# Reading a minibinder interface, one mutation at a time

Let's begin with a phenylalanine. It sits in a loop of our target, just where the chain leaves a β-strand and turns toward a helix. The target is an Activator of Hsp90 ATPase homologue 1/2-like C-terminal domain-containing protein from Burkholderiales, possibly just one domain of it, and its partner is a 74-residue minibinder. Every structure and outcome here is a model's prediction, untested by experiment.

Target sequence: MLIRAPAAAVFAAFVEPAWLKKFWLKKASGPLAVGQAVQWEFLVPGAREQVKAVRLEPGRHITFNWSDGTTVDIRLARFGRATRVTVEMTGFRGKSAADEAVGATEGFAIVLCDLKALLEQGTSGGMVRDKARLIAAQP

Starting binder: SEPSVSIRIPGLLPIEEFRRSLRRAEAQLARIDPGSEDTYEIEVGGVTYTGTPALLNRVARLLRARLDAFEAAQ

This is the structural model for those sequences.
Amino acid sequence: MLIRAPAAAVFAAFVEPAWLKKFWLKKASGPLAVGQAVQWEFLVPGAREQVKAVRLEPGRHITFNWSDGTTVDIRLARFGRATRVTVEMTGFRGKSAADEAVGATEGFAIVLCDLKALLEQGTSGGMVRDKARLIAAQP
Amino acid sequence: SEPSVSIRIPGLLPIEEFRRSLRRAEAQLARIDPGSEDTYEIEVGGVTYTGTPALLNRVARLLRARLDAFEAAQ
């Protein structure tokens, strides 16, 4: 994903609770910190996750683990005055591995679109919020 | 060890690219032994999926179902 913002801004947006709340999360218990478990609360009611960063390289690279054993790797590369953002997720296992991988693709695509809108236009597109509302309405 | 799937998302997914790459991925998987324990890659809509043929065939079926549902709503 090409985001027309500095890599430092993209990095801060994935680390800092004040930024995460603008495009992705309802709440974060603190910023990502290497080796420290952080509680993430999502917009879907009751949806919580504990994450732990294993790599934080300012403006370049973020790696964190979900509690379910998957790993999220976010690479930032300068592209002129913009940033190329690549998300990789590994470790989807078990009988639901394919379903989880496809769901994560959709989830991160929407998250990246809202971040792009936030950093380029000043406000998120509300796609994460709209998906969470649809999930909450399911029987 | 237990087989796993990984994904890599470099960018957004235009619908025309999604449709074309899904057909390519389905053709690729059709030529691979579905019982192989080796890992392979498929690319659909700019997203790379890596795993065994059994897992990737499941991924492709899920993506086909999503595309078919989207097109049925047109």

That phenylalanine is the target's F92. The binder's first strand pairs with the target strand leading up to it, while the binder's second helix lies against the target helix carrying A98, D99, V102 and E106. All mutations are in the binder, and we compare each variant with the best design so far, the reference.

## 1. L62I and R66I

The predicted outcome of L62I with R66I is a large loss of binding. In the reference, these helix residues cover the target's A98, D99, V102 and E106, with R66 forming a salt bridge to E106. The variant cannot be placed reliably. Isoleucine carries no charge and suits helices less well than leucine, but we cannot separate the two mutations.

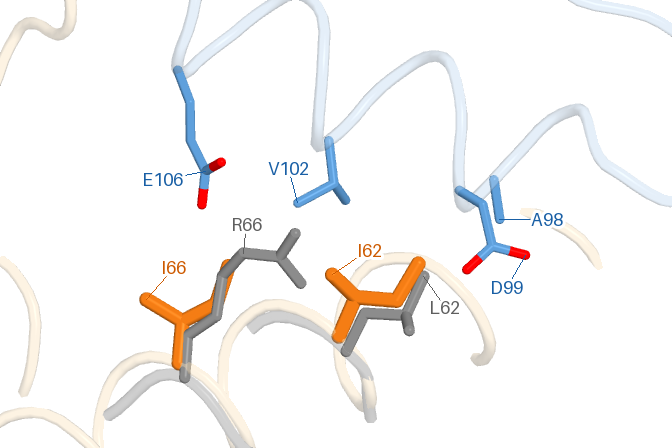
L62I and R66I overlaid on the earlier pose near target A98, D99, V102 and E106, with old side chains gray, new ones orange and target residues blue. Dashes in these pictures mark polar contacts in a single prediction; the text follows the consensus of the predictions, so the two can differ.

## 2. R66A

With R66A, predicted binding weakens. Arginine lies across the target's V102 and pairs with E106, and alanine reaches neither. The binder's Y49 gains a hydrogen bond to target T105, apparently too little to compensate.

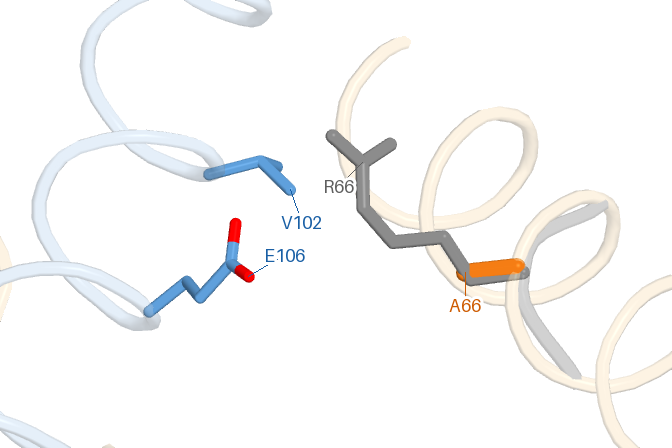
R66A beside target V102 and E106.

## 3. V5P

As for V5P, this binder is expected to hold the target far more loosely. V5, in the loop before the first strand, touches target A101 and makes a backbone hydrogen bond with F92. Proline has no amide hydrogen and restricts the backbone, which may be why no dependable pose emerges.

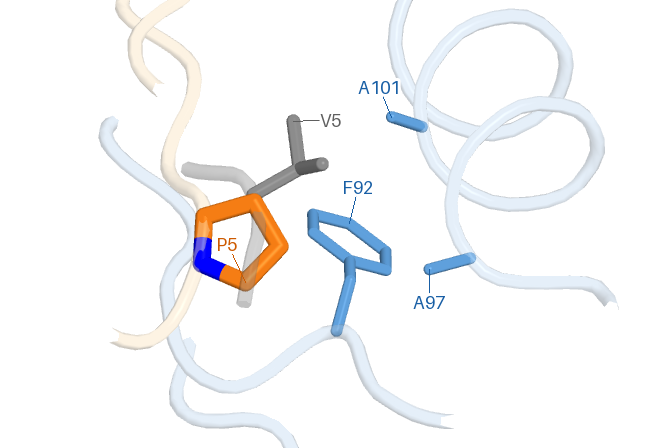
V5P near target F92, A97 and A101.

## 4. L63F

Were the binder to take on L63F, the modelled result would be a large loss of binding. Both side chains touch the target's V102 from the second helix, and the variant even adds contacts from binder Y49 and V59. Perhaps the rigid ring fits poorly between the helices, but the contacts don't explain the loss.

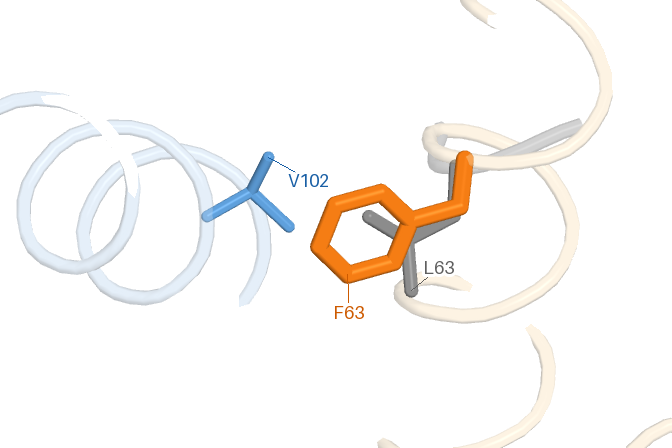
L63F beside target V102.

## 5. L62P

Relative to the reference, L62P makes the predicted interaction much weaker. Leucine rests on the target's A98, D99 and V102, whereas proline only grazes the last two. A proline in mid-helix probably distorts it too, and binder R66 does lose some contact with target E106.

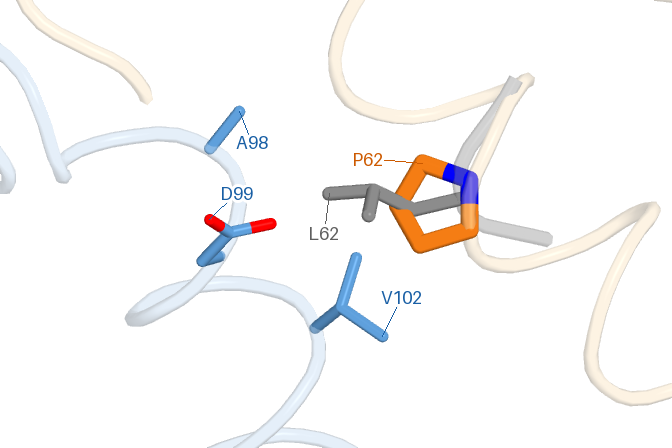
L62P facing target A98, D99 and V102.

## 6. V5I and L62K

The variant carrying V5I and L62K is predicted to associate less readily. Isoleucine keeps the backbone bond to target F92, adds one to G91 and spreads onto A97 and A98. Lysine gains a salt bridge with target D99 but gives up V102. That lost hydrophobic contact may be the cost, though either mutation could be responsible.

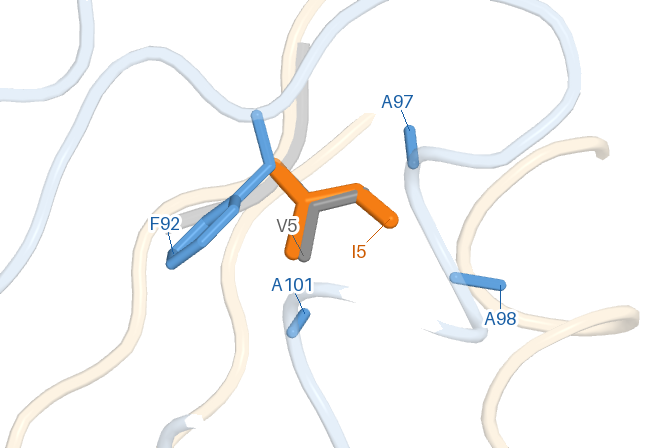
V5I near target F92, A97, A98 and A101.

## 7. I7F

The computed outcome of I7F is a gain in binding. This first-strand residue points into a hydrophobic hollow lined by the target's M89, F92, A101, A104 and T105. Phenylalanine keeps all those neighbours and the backbone bond to M89, so the larger ring presumably fills the space better. Elsewhere, binder V59 reaches target V102 and binder V5 leaves A101. This variant becomes the reference.

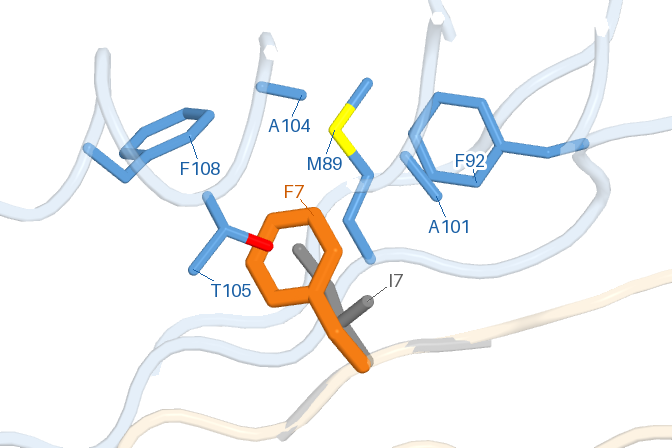
I7F among target M89, F92, A101, A104, T105 and F108.

## 8. F7N

With F7N, modelled binding weakens sharply, and the complex has no trustworthy pose. Asparagine is small and polar. It would likely leave the hollow beside target M89 and F92 underfilled, and bury an amide with few partners.

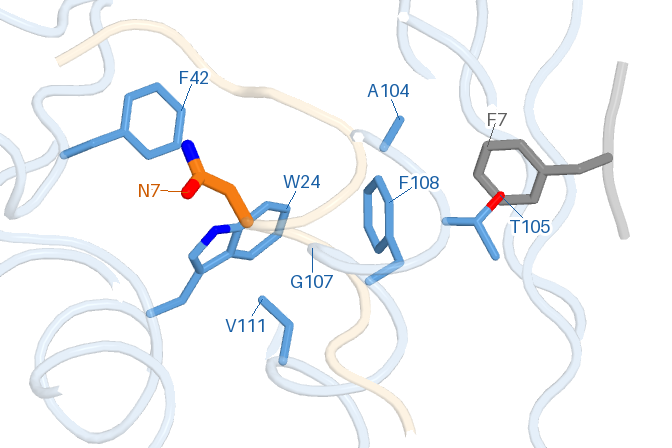
F7N overlaid on the earlier pose, with target W24, F42, A104, T105, G107, F108 and V111.

## 9. G11D and F70Y

Given G11D and F70Y, the binder is predicted to hold the target more tightly. Loop position 11 only brushes the target's M1, before and after, and helix position 70 has no lasting contact either way. The contacts offer no explanation, and neither mutation can claim the credit alone. We carry both forward.

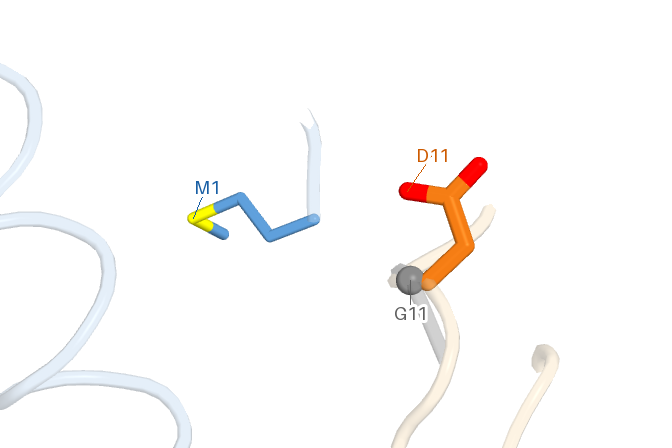
G11D beside target M1.

## 10. S4V and L55F

Were the binder to adopt S4V and L55F, we would expect a large loss of binding. Phenylalanine on the second helix settles against target A97, A98 and A101, where leucine made glancing contact at most. But the pose shifts. Binder position 4 moves from target G91 and R93 to E88 and T90, and binder V5 switches its backbone bond from F92 to M89. The strand pairing seems to have slipped, through either mutation or both.

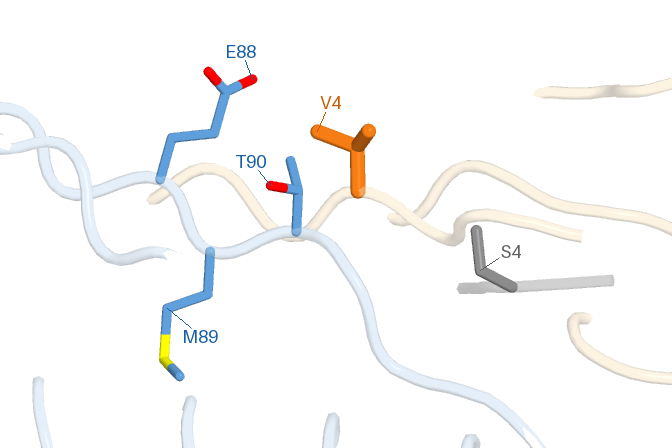
S4V near target E88, M89 and T90, with the old binder overlaid on the new pose.

## 11. I9V

Compared with the reference, I9V makes the computed interaction much weaker. The strand's backbone bond to target V87 survives, but the side chain no longer reaches T105. Valine is just one carbon smaller, which suggests that reach matters greatly here.

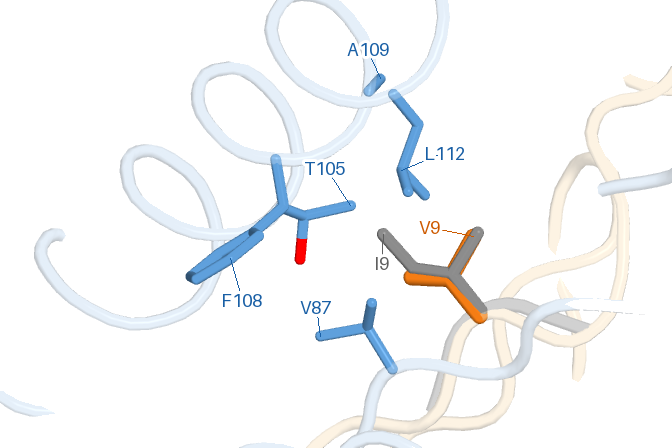
I9V among target V87, T105, F108, A109 and L112.

## 12. R8K and L12K

The R8K and L12K variant is predicted to associate far less readily. In the reference, strand residue R8 lies over target T86 and E88, and loop residue L12 nestles against M1 and A109. The variant has no reliable pose. Putting a charge in leucine's hydrophobic place looks the harsher change, but that is an inference.

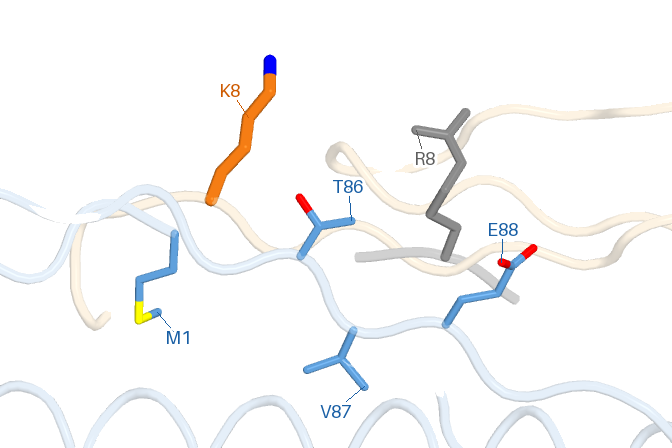
R8K overlaid on the earlier pose near target M1, T86, V87 and E88.

## 13. L63F

The predicted outcome of L63F, now on the updated reference, is again a large loss. The ring still touches target V102, but this time binder R66 loses its contact with that valine. Poor fit between the helices remains plausible.

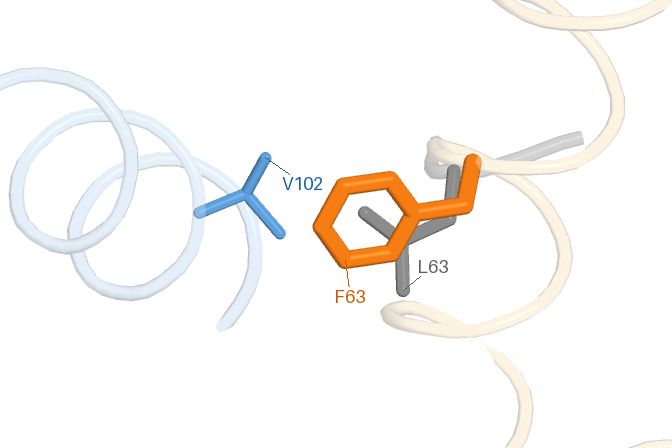
L63F beside target V102, on the updated binder.

## 14. R58Q

With R58Q, predicted binding holds steady. Both helix side chains lean on target A98, and the salt bridge to D99 seen in the starting design is not evident in this reference. The charge appears dispensable here. With no gain, we keep arginine.

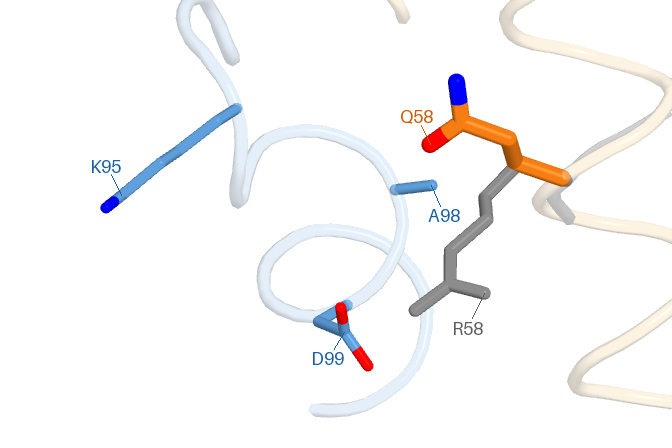
R58Q near target K95, A98 and D99.

## 15. L62K

As for L62K alone, the binder is expected to hold the target more loosely. Lysine forms a salt bridge with target D99 but abandons A98 and V102. An exposed ion pair, competing with water, is probably a poor trade for leucine's hydrophobic cover.

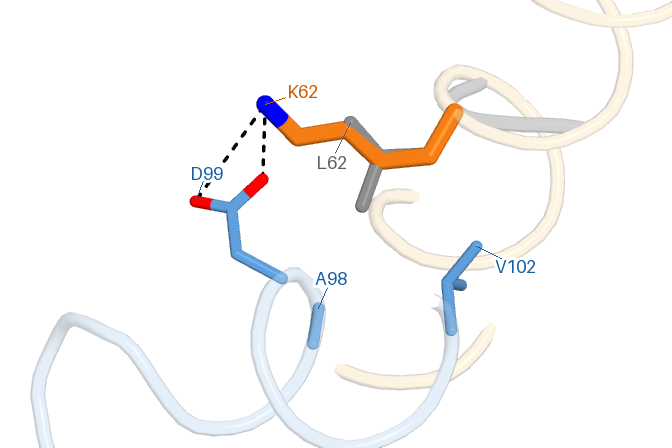
L62K facing target A98, D99 and V102.

## 16. P10Y and V59P

Were the binder to take on P10Y and V59P, the modelled result would be a loss of binding. Tyrosine keeps the loop's backbone bond to target M1, and neighbouring binder I9 now reaches F108 and L112. Proline retains valine's contacts with target A98 and V102, but binder L62, L63 and R66 each lose contact with one of those residues. That suggests a disturbed helix, though neither mutation is tested alone.

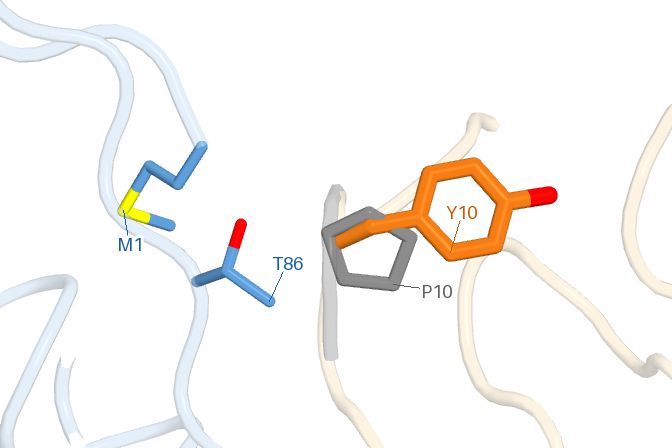
P10Y near target M1 and T86.

## 17. V5F

Relative to the reference, V5F makes the predicted interaction far weaker. Valine sits against target A97 while bonding to the backbone of F92. With phenylalanine the binder cannot be placed with confidence, perhaps because the ring is too bulky for this corner.

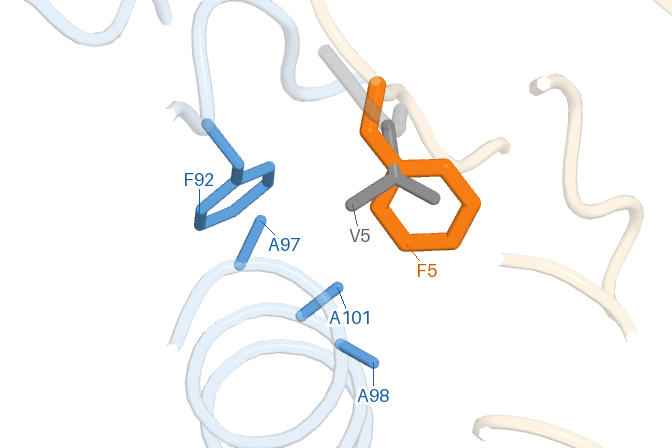
V5F near target F92, A97, A98 and A101.

## 18. S4M and L63W

The variant with S4M and L63W is computed to associate less readily. Methionine keeps serine's contacts with target G91 and R93. Tryptophan keeps V102 and adds T105, which binder Y49 also engages. So the contacts don't account for the loss. It echoes L63F, though it is milder and S4M clouds the comparison.

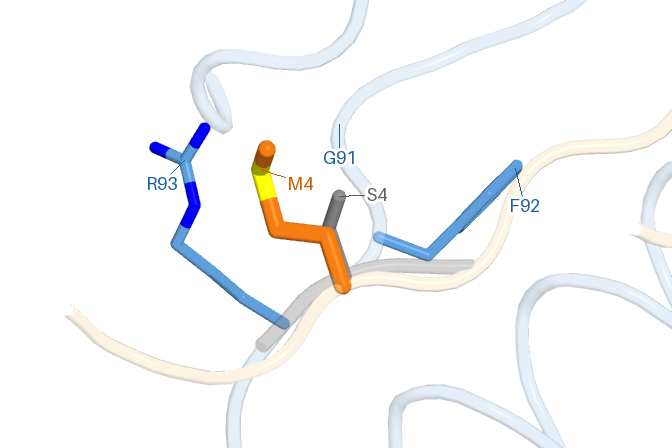
S4M near target G91, F92 and R93.

## 19. P10D

The predicted outcome of P10D is a large gain in binding. Aspartate keeps the backbone bond to target M1 and adds no contact of its own. Next door, however, binder I9 reaches target F108 and L112, and binder Y49 bonds to T105. Removing proline may let I9 settle deeper, as it also does in the P10Y and V59P variant, where the helix proline could mask any benefit. We keep P10D.

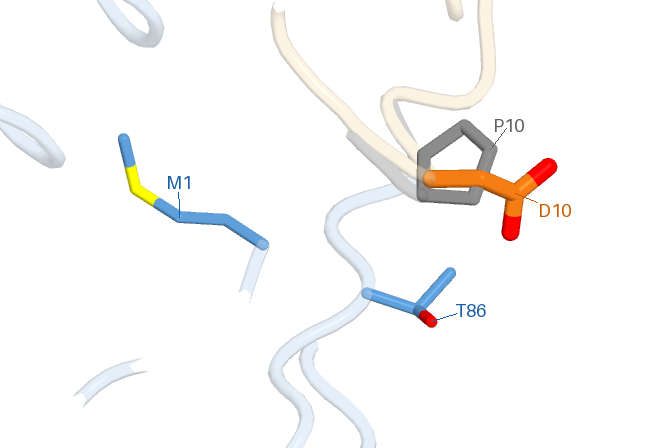
P10D near target M1 and T86.

## What this target wants

The best design carries I7F, P10D, G11D and F70Y. It is predicted to bind far better than the start, with a confidently modelled interface.

Final binder: SEPSVSFRIDDLLPIEEFRRSLRRAEAQLARIDPGSEDTYEIEVGGVTYTGTPALLNRVARLLRARLDAYEAAQ

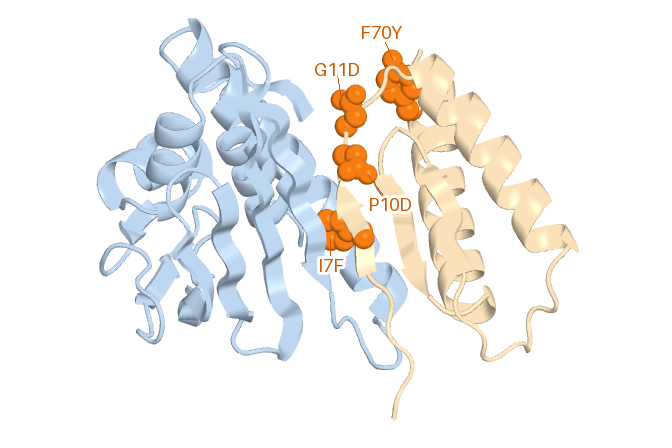
The final complex, with the target pale blue, the binder pale orange and side chains that differ from the start as orange spheres.

The predictions favor a binder that keeps its strand pairing in register, with backbone bonds from positions 5, 7, 9 and 10 to the target's F92, M89, V87 and M1. They favor a compact valine at 5, phenylalanine in the hollow at 7, isoleucine's reach at 9 and aspartate over proline at 10. D11 and Y70 are supported only as a pair.

On the binder's helix, they favor leucines at 62 and 63 against target V102, and arginine at 66 to pair with E106, while 58 also tolerates glutamine. They argue against proline at 5 or in this helix, aromatic rings at 5 or 63, a small polar residue at 7, and trading hydrophobic contact for charge at 62.